Q: The target is a bacterial transcriptional regulator of the ArsR family, with this sequence: MNDICSTNCKTAQLIAANRKKISRYKNFSKAVVFYKLLGNQTRQKILLILIKSELCVCDIAESINLSVPATSQQLKMLKQAGILVQRNTGKMVYYSFANLEVEGVITSLLSNIIEKI

The starting design is a 78-residue minibinder: SLSQEEIEKALKSVFSSATARILEALKNGDVDEAIRIAREGLDGLDFIAESFPLDPANRKRQKSFSGSLEWLIRFLES

What is the site like?

A: It is mostly helical, drawing on target residues from N27 to L37, A81 to I83, and L100 to I113. The structures and binding effects discussed here are computed estimates, untested by experiment.

Q: So if I introduce V31L and D32S into the binder, does binding go down?

A: No, it is predicted to hold steady. In helix 2, L31 rests against target N27 and A31, while S32 finds no lasting partner. The start has no reliable pose for comparison, and it remains the working design.

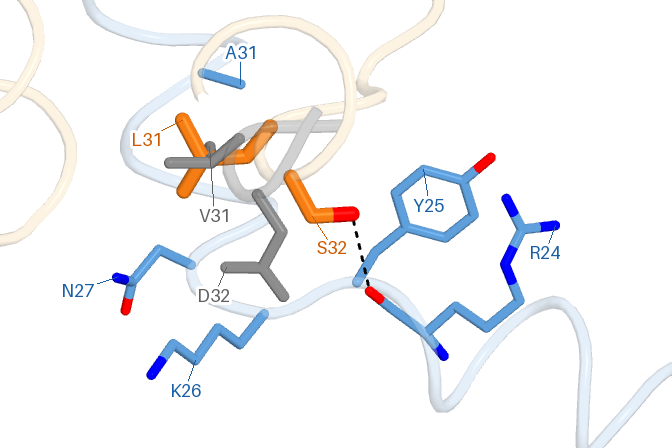
V31L and D32S, with old side chains gray, new ones orange, and target residues, including N27 and A31, blue. Only one of the repeated predictions is pictured each time, with dashes for its possible hydrogen bonds; some don't hold up in repeat predictions, and the text doesn't count them.

Q: Up, down, or flat: binding after F15D and S16E?

A: Down, in the prediction. Helix 1 trades an aromatic ring and a small polar group for two negative charges. Losing hydrophobic surface may hurt, but neither design is placed reliably enough to tell.

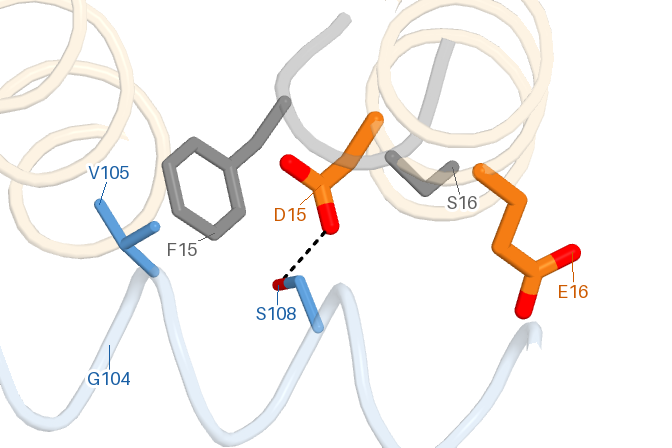
F15D and S16E with target G104, V105 and S108.

Q: Compare the D32N candidate with the working design: which binds more tightly?

A: Neither; their predictions look equivalent. The neutral amide replacing the acid in helix 2 only grazes target K26 and N27, and is not kept.

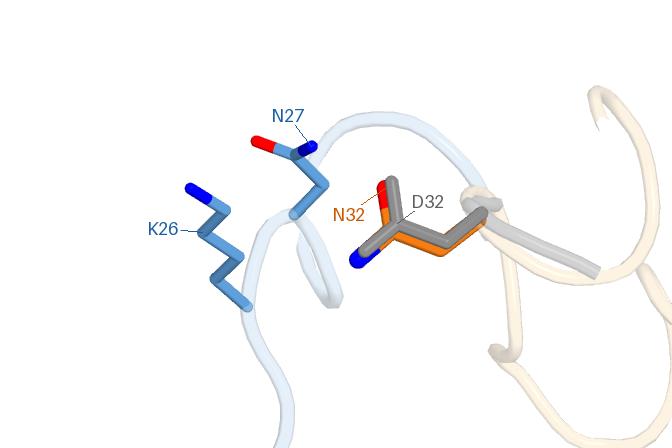
D32N with target K26 and N27.

Q: If L76Y and S78Q were made, would binding suffer?

A: Yes, predicted binding would suffer. Both mutations enlarge side chains, one in helix 3 and one in the tail beyond it. With no dependable pose, the cause stays unclear.

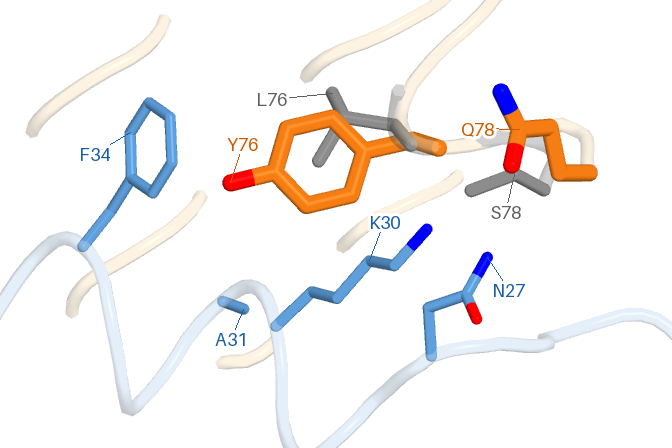
L76Y and S78Q with target K30 and F34, the old binder overlaid on the new pose.

Q: If I introduce F15V and F75E, does binding go down?

A: Yes, it drops in the model. Helices 1 and 3 each lose an aromatic ring, and the pose stays uncertain. Both candidates lacking binder F15 fare worse, suggesting that it matters, though neither changes it alone.

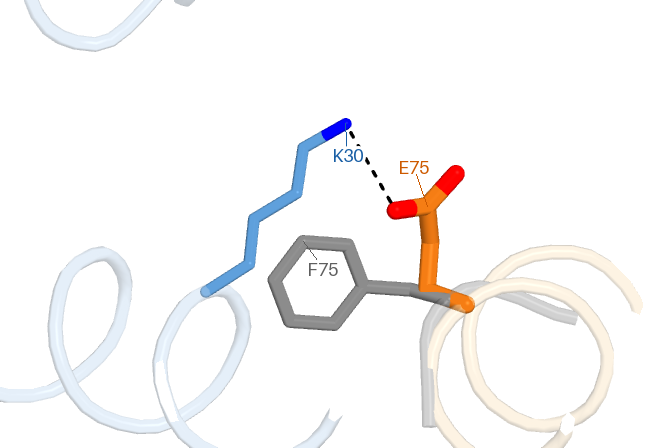
F75E with target K30, the old binder overlaid on the new pose.

Q: Up, down, or flat after N28S and D30E?

A: Flat, as predicted binding goes. These conservative swaps, in helix 1 and the following loop, preserve polarity and charge and leave the placement unresolved. The start is still the working design.

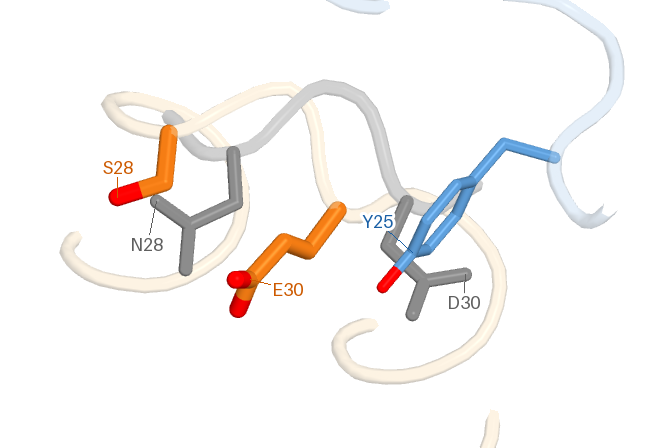
N28S and D30E with target Y25.

Q: Which binds more tightly, a candidate with L42A and S64I or the working design?

A: The candidate is predicted to, and both mutations carry forward. A pose now emerges, with I64 in helix 3 against target L100, while A42 in helix 2 makes no consistent contact. Isoleucine offers a leucine more nonpolar surface than serine does, a plausible explanation, although the two mutations cannot be separated.

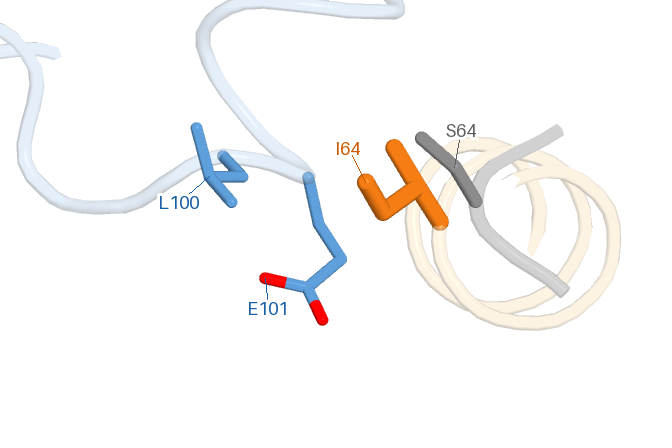
S64I with target L100 and E101.

Q: If A20D and L72F were made, would binding suffer?

A: Yes, it is expected to. Beforehand, A20 in helix 1 brushes target N112, and L72 in helix 3 sits against target V105. Afterward, the pose becomes uncertain. The new charge, the bulkier ring, or both could be responsible.

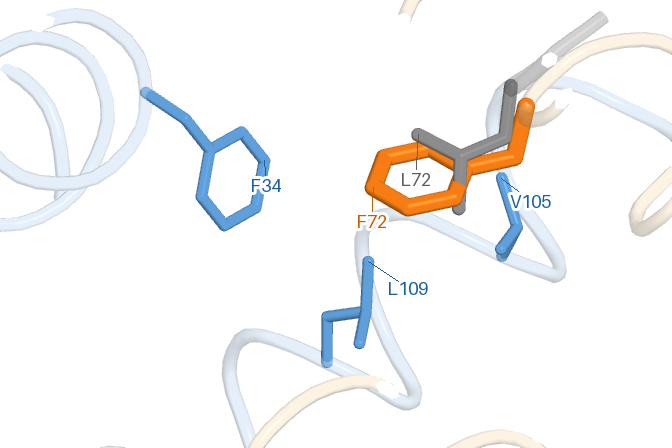
L72F with target F34, V105 and L109.

Q: So if I introduce just A20V, does binding go down?

A: Yes, predicted binding drops. Valine, like alanine, only skims target N112. Elsewhere, binder T19 gains a hydrogen bond to that asparagine, and binder L23 and F75 meet target L109 and K30 respectively, so the contacts don't explain the loss. Alanine may simply suit the helix better than valine or aspartate, and it stays.

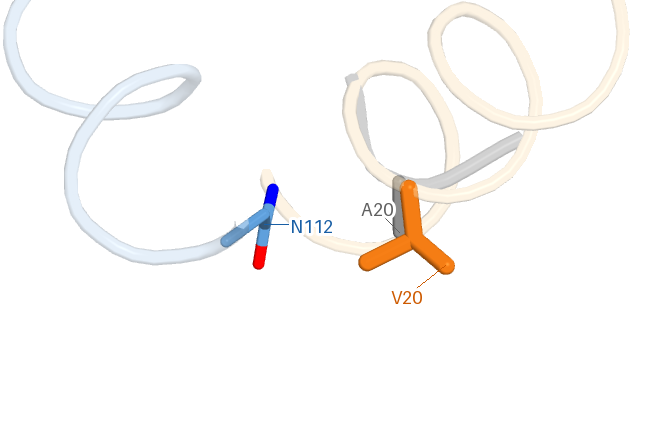
A20V with target N112.

Q: Up, down, or flat: binding after F75W?

A: Up, by prediction, and W75 joins the working design. The phenylalanine in helix 3 leans on target L37. Tryptophan lies against target K30, V33 and F34, forms a backbone hydrogen bond with K30, and hydrogen-bonds to the backbone of target A81. Its broader ring and NH donor seem well matched to a nonpolar patch bordered by an available backbone group.

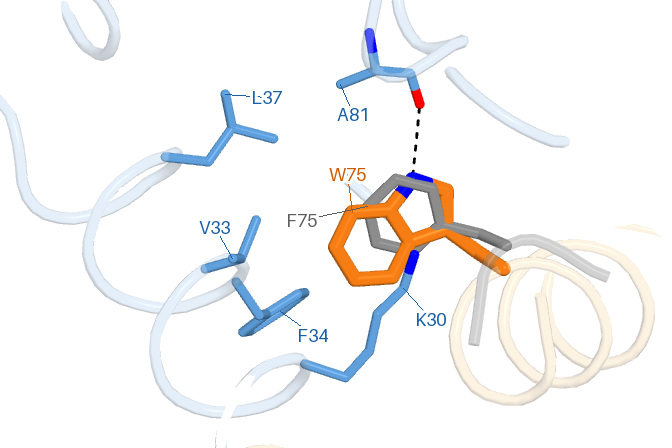
F75W with target K30, V33, F34, L37 and A81.

Q: Compare S16K with the working design: which binds more tightly?

A: Neither; they are modeled as about equal, so serine stays. In helix 1 it has only glancing contact with target S108. Lysine also reaches target S111 and N112, but just as lightly, apparently adding length without grip.

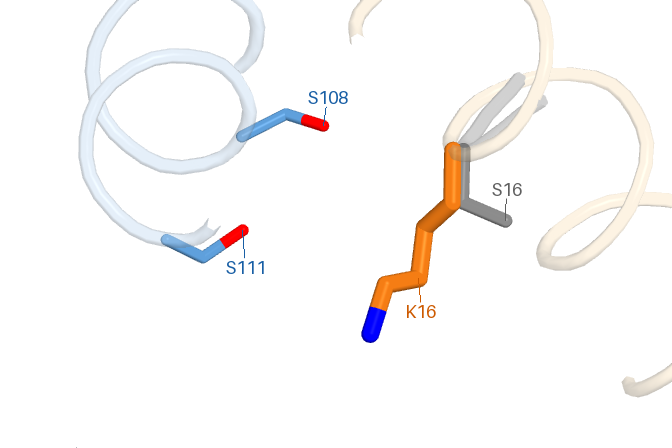
S16K with target S108 and S111.

Q: If W71V were made, would binding suffer?

A: Yes, predicted binding would suffer badly. This helix 3 tryptophan spans target I83, V102 and V105, whereas valine reaches only V102. Binder F15 also loses target V105, binder D30 loses target Y25, and binder W75 loses its backbone bond to target K30.

Binder E24 gains a salt bridge to target K116, and binder D32 a hydrogen bond to target N27, but binder K27 comes near K116's like charge. Those polar gains appear to be poor substitutes for a large ring covering hydrophobic surface.

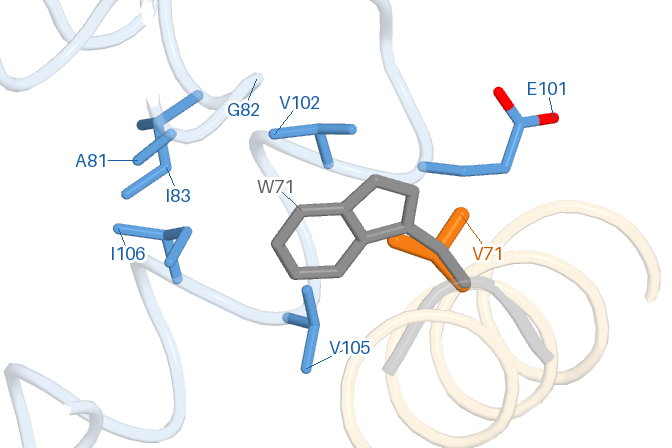
W71V with target I83, V102 and V105.

Q: If I introduce S68G, does binding go down?

A: No, it rises sharply in the prediction, and G68 is kept. The serine in helix 3 contacts target E101 and V105 and hydrogen-bonds to the E101 backbone; glycine hardly meets either. Meanwhile, binder W71 gains target F34 and I106, and binder L26 shifts from target Y35 to A31. Binder L23 loses a backbone bond to target Y35, and binder L72 leaves target V105.

Removing the side chain may let the helix settle and seat W71 better, outweighing the lost bonds and glycine's usual cost in a helix.

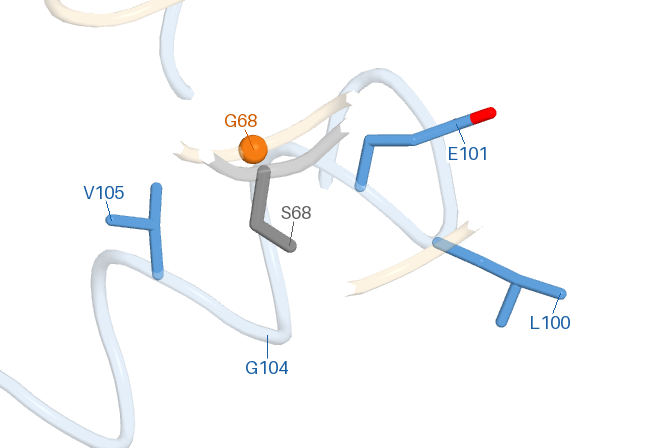
S68G with target E101, G104 and V105.

Q: Up, down, or flat after I22R and L26M?

A: Far down, the model says. Both lie in helix 1. Position 22 exchanges a faint contact with target L109 for one with V105, while methionine retains leucine's partners, target A31 and F34. The contacts explain little. A charge near hydrophobic surface, or a more flexible side chain at 26, could be costly.

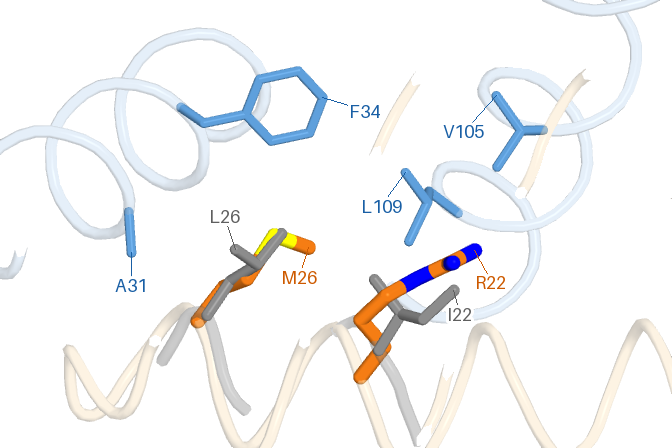
I22R and L26M with target A31, F34, V105 and L109.

Q: Which binds more tightly, the candidate with N28A and V31T or the working design?

A: The candidate, by prediction, so both mutations carry forward. Position 28 in helix 1 has no stable target partner either way. In helix 2, valine lies against target N27, K30 and A31; the similarly sized threonine instead hydrogen-bonds to target S29 and the backbone of target A31.

Binder G29 gains a backbone bond to target S29, and binder L26 and L76 gain target Y35 and K30 respectively, though binder W75 loses its backbone bond to K30. A hydroxyl seems suited to this polar edge, but neither mutation can take sole credit.

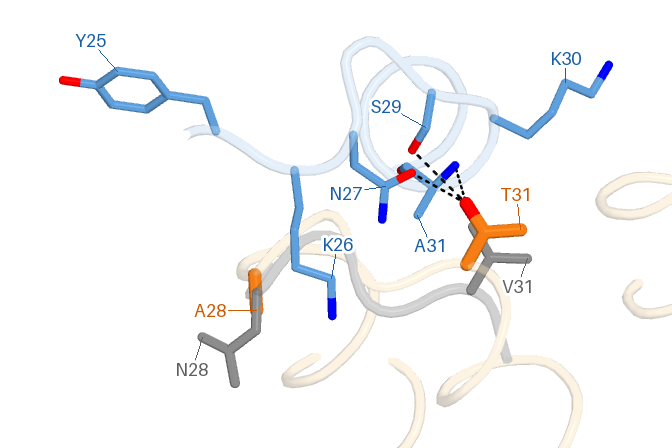
N28A and V31T with target N27, S29, K30 and A31.

Q: If T31E were made, would binding suffer?

A: No, it is expected to hold steady. Glutamate merely brushes target S29, K30 and A31, and the hydrogen bonds from binder T31 and G29 disappear, while binder L23 gains target L109. Those bonds may be dispensable, or their loss offset. Threonine stays.

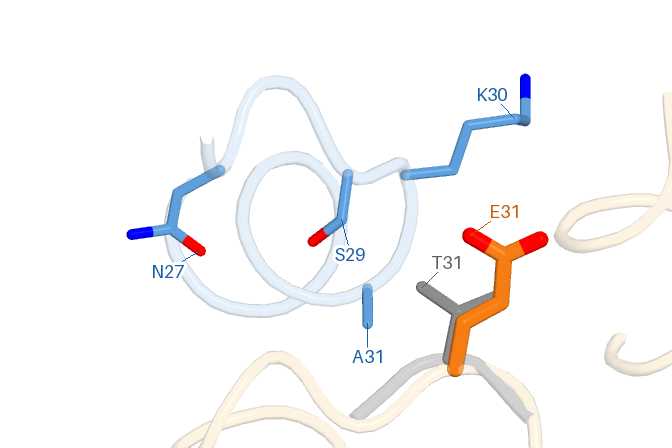
T31E with target S29, K30 and A31.

Q: So if I introduce A10L and T31A, does binding go down?

A: No, computed binding is about the same, and neither is adopted. Position 10 in helix 1 has no persistent target contact before or after. Alanine at 31 gives up threonine's hydrogen bonds and just grazes target A31, while binder L23 again picks up target L109.

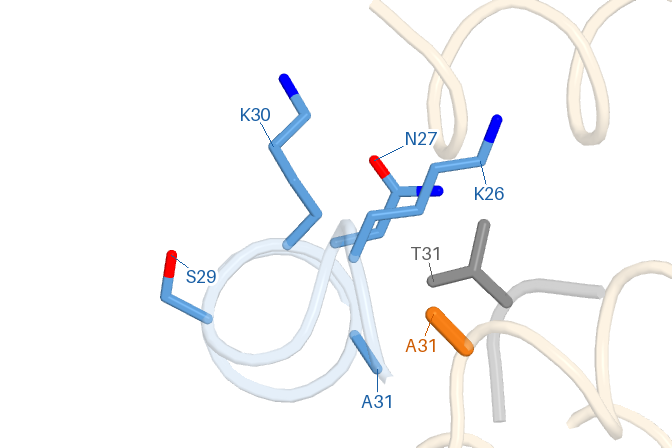
T31A with target K26, N27, S29, K30 and A31.

Q: Up, down, or flat: binding after K9Q and T31A?

A: Flat in the prediction, leaving the working design unchanged. Neither residue at position 9 in helix 1 engages the target steadily. Here the new alanine rests on target N27, binder G29 loses its bond to target S29, and binder L23 gains target L109. Threonine's hydrogen bonds again look optional.

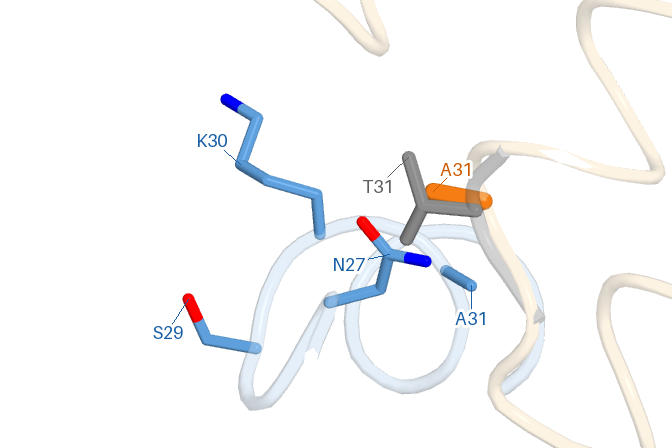
T31A with target N27, S29, K30 and A31.

Q: Compare L23M with the working design: which binds more tightly?

A: Neither; they look equivalent in the model, and leucine stays. From helix 1, both side chains contact target Y35, N112 and I113. Methionine adds target L109 without evident benefit, so either hydrophobic residue seems adequate.

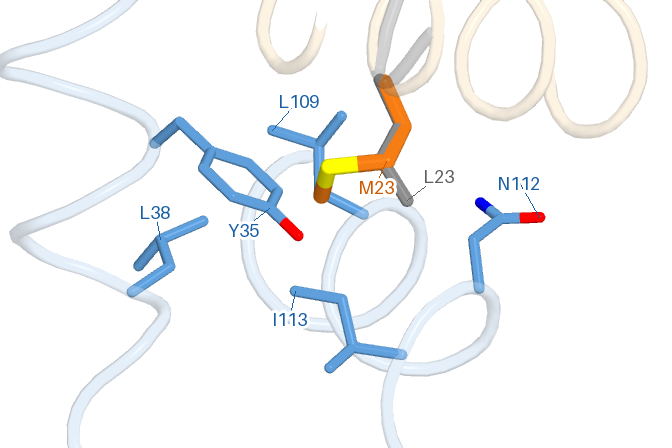
L23M with target Y35, L109, N112 and I113.

Q: Which design comes out best overall?

A: The one carrying N28A, V31T, L42A, S64I, S68G and F75W. It has a confidently modeled interface and is predicted to bind far better than the start: SLSQEEIEKALKSVFSSATARILEALKAGDTDEAIRIAREGADGLDFIAESFPLDPANRKRQKIFSGGLEWLIRWLES

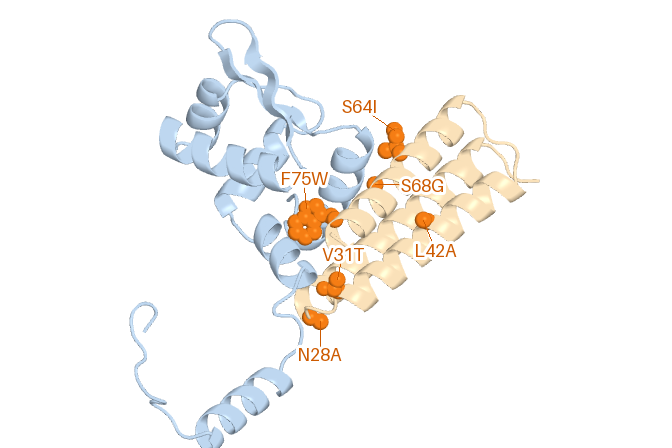
The final complex, with the target pale blue, the binder pale orange, and side chains that differ from the start as orange spheres.

Q: What does this target want from a binder?

A: The predictions favor large aromatic side chains on helix 3: W71 across target F34, I83, V102, V105 and I106, and W75 against target K30, V33, F34 and L37, with a hydrogen bond to the A81 backbone. They strongly prefer glycine to serine at binder position 68. Single mutations support all three choices.

Hydrophobic residues surround that core, though their individual contributions are less certain. Binder I64 meets target L100, binder F15 covers target G104, V105 and S108, and binder L26 lies on target A31, F34 and Y35. Leucine or methionine serves at 23. Binder T19 and S78 add hydrogen bonds to target S108 and K30 respectively, while binder position 31 accepts threonine, glutamate or alanine.

The predictions argue against valine at binder position 71 or 20. They also disfavor the paired changes that remove F15, along with I22R plus L26M, A20D plus L72F, and L76Y plus S78Q. Overall, they appear to reward well-seated hydrophobic side chains more consistently than extra polar contacts at the rim.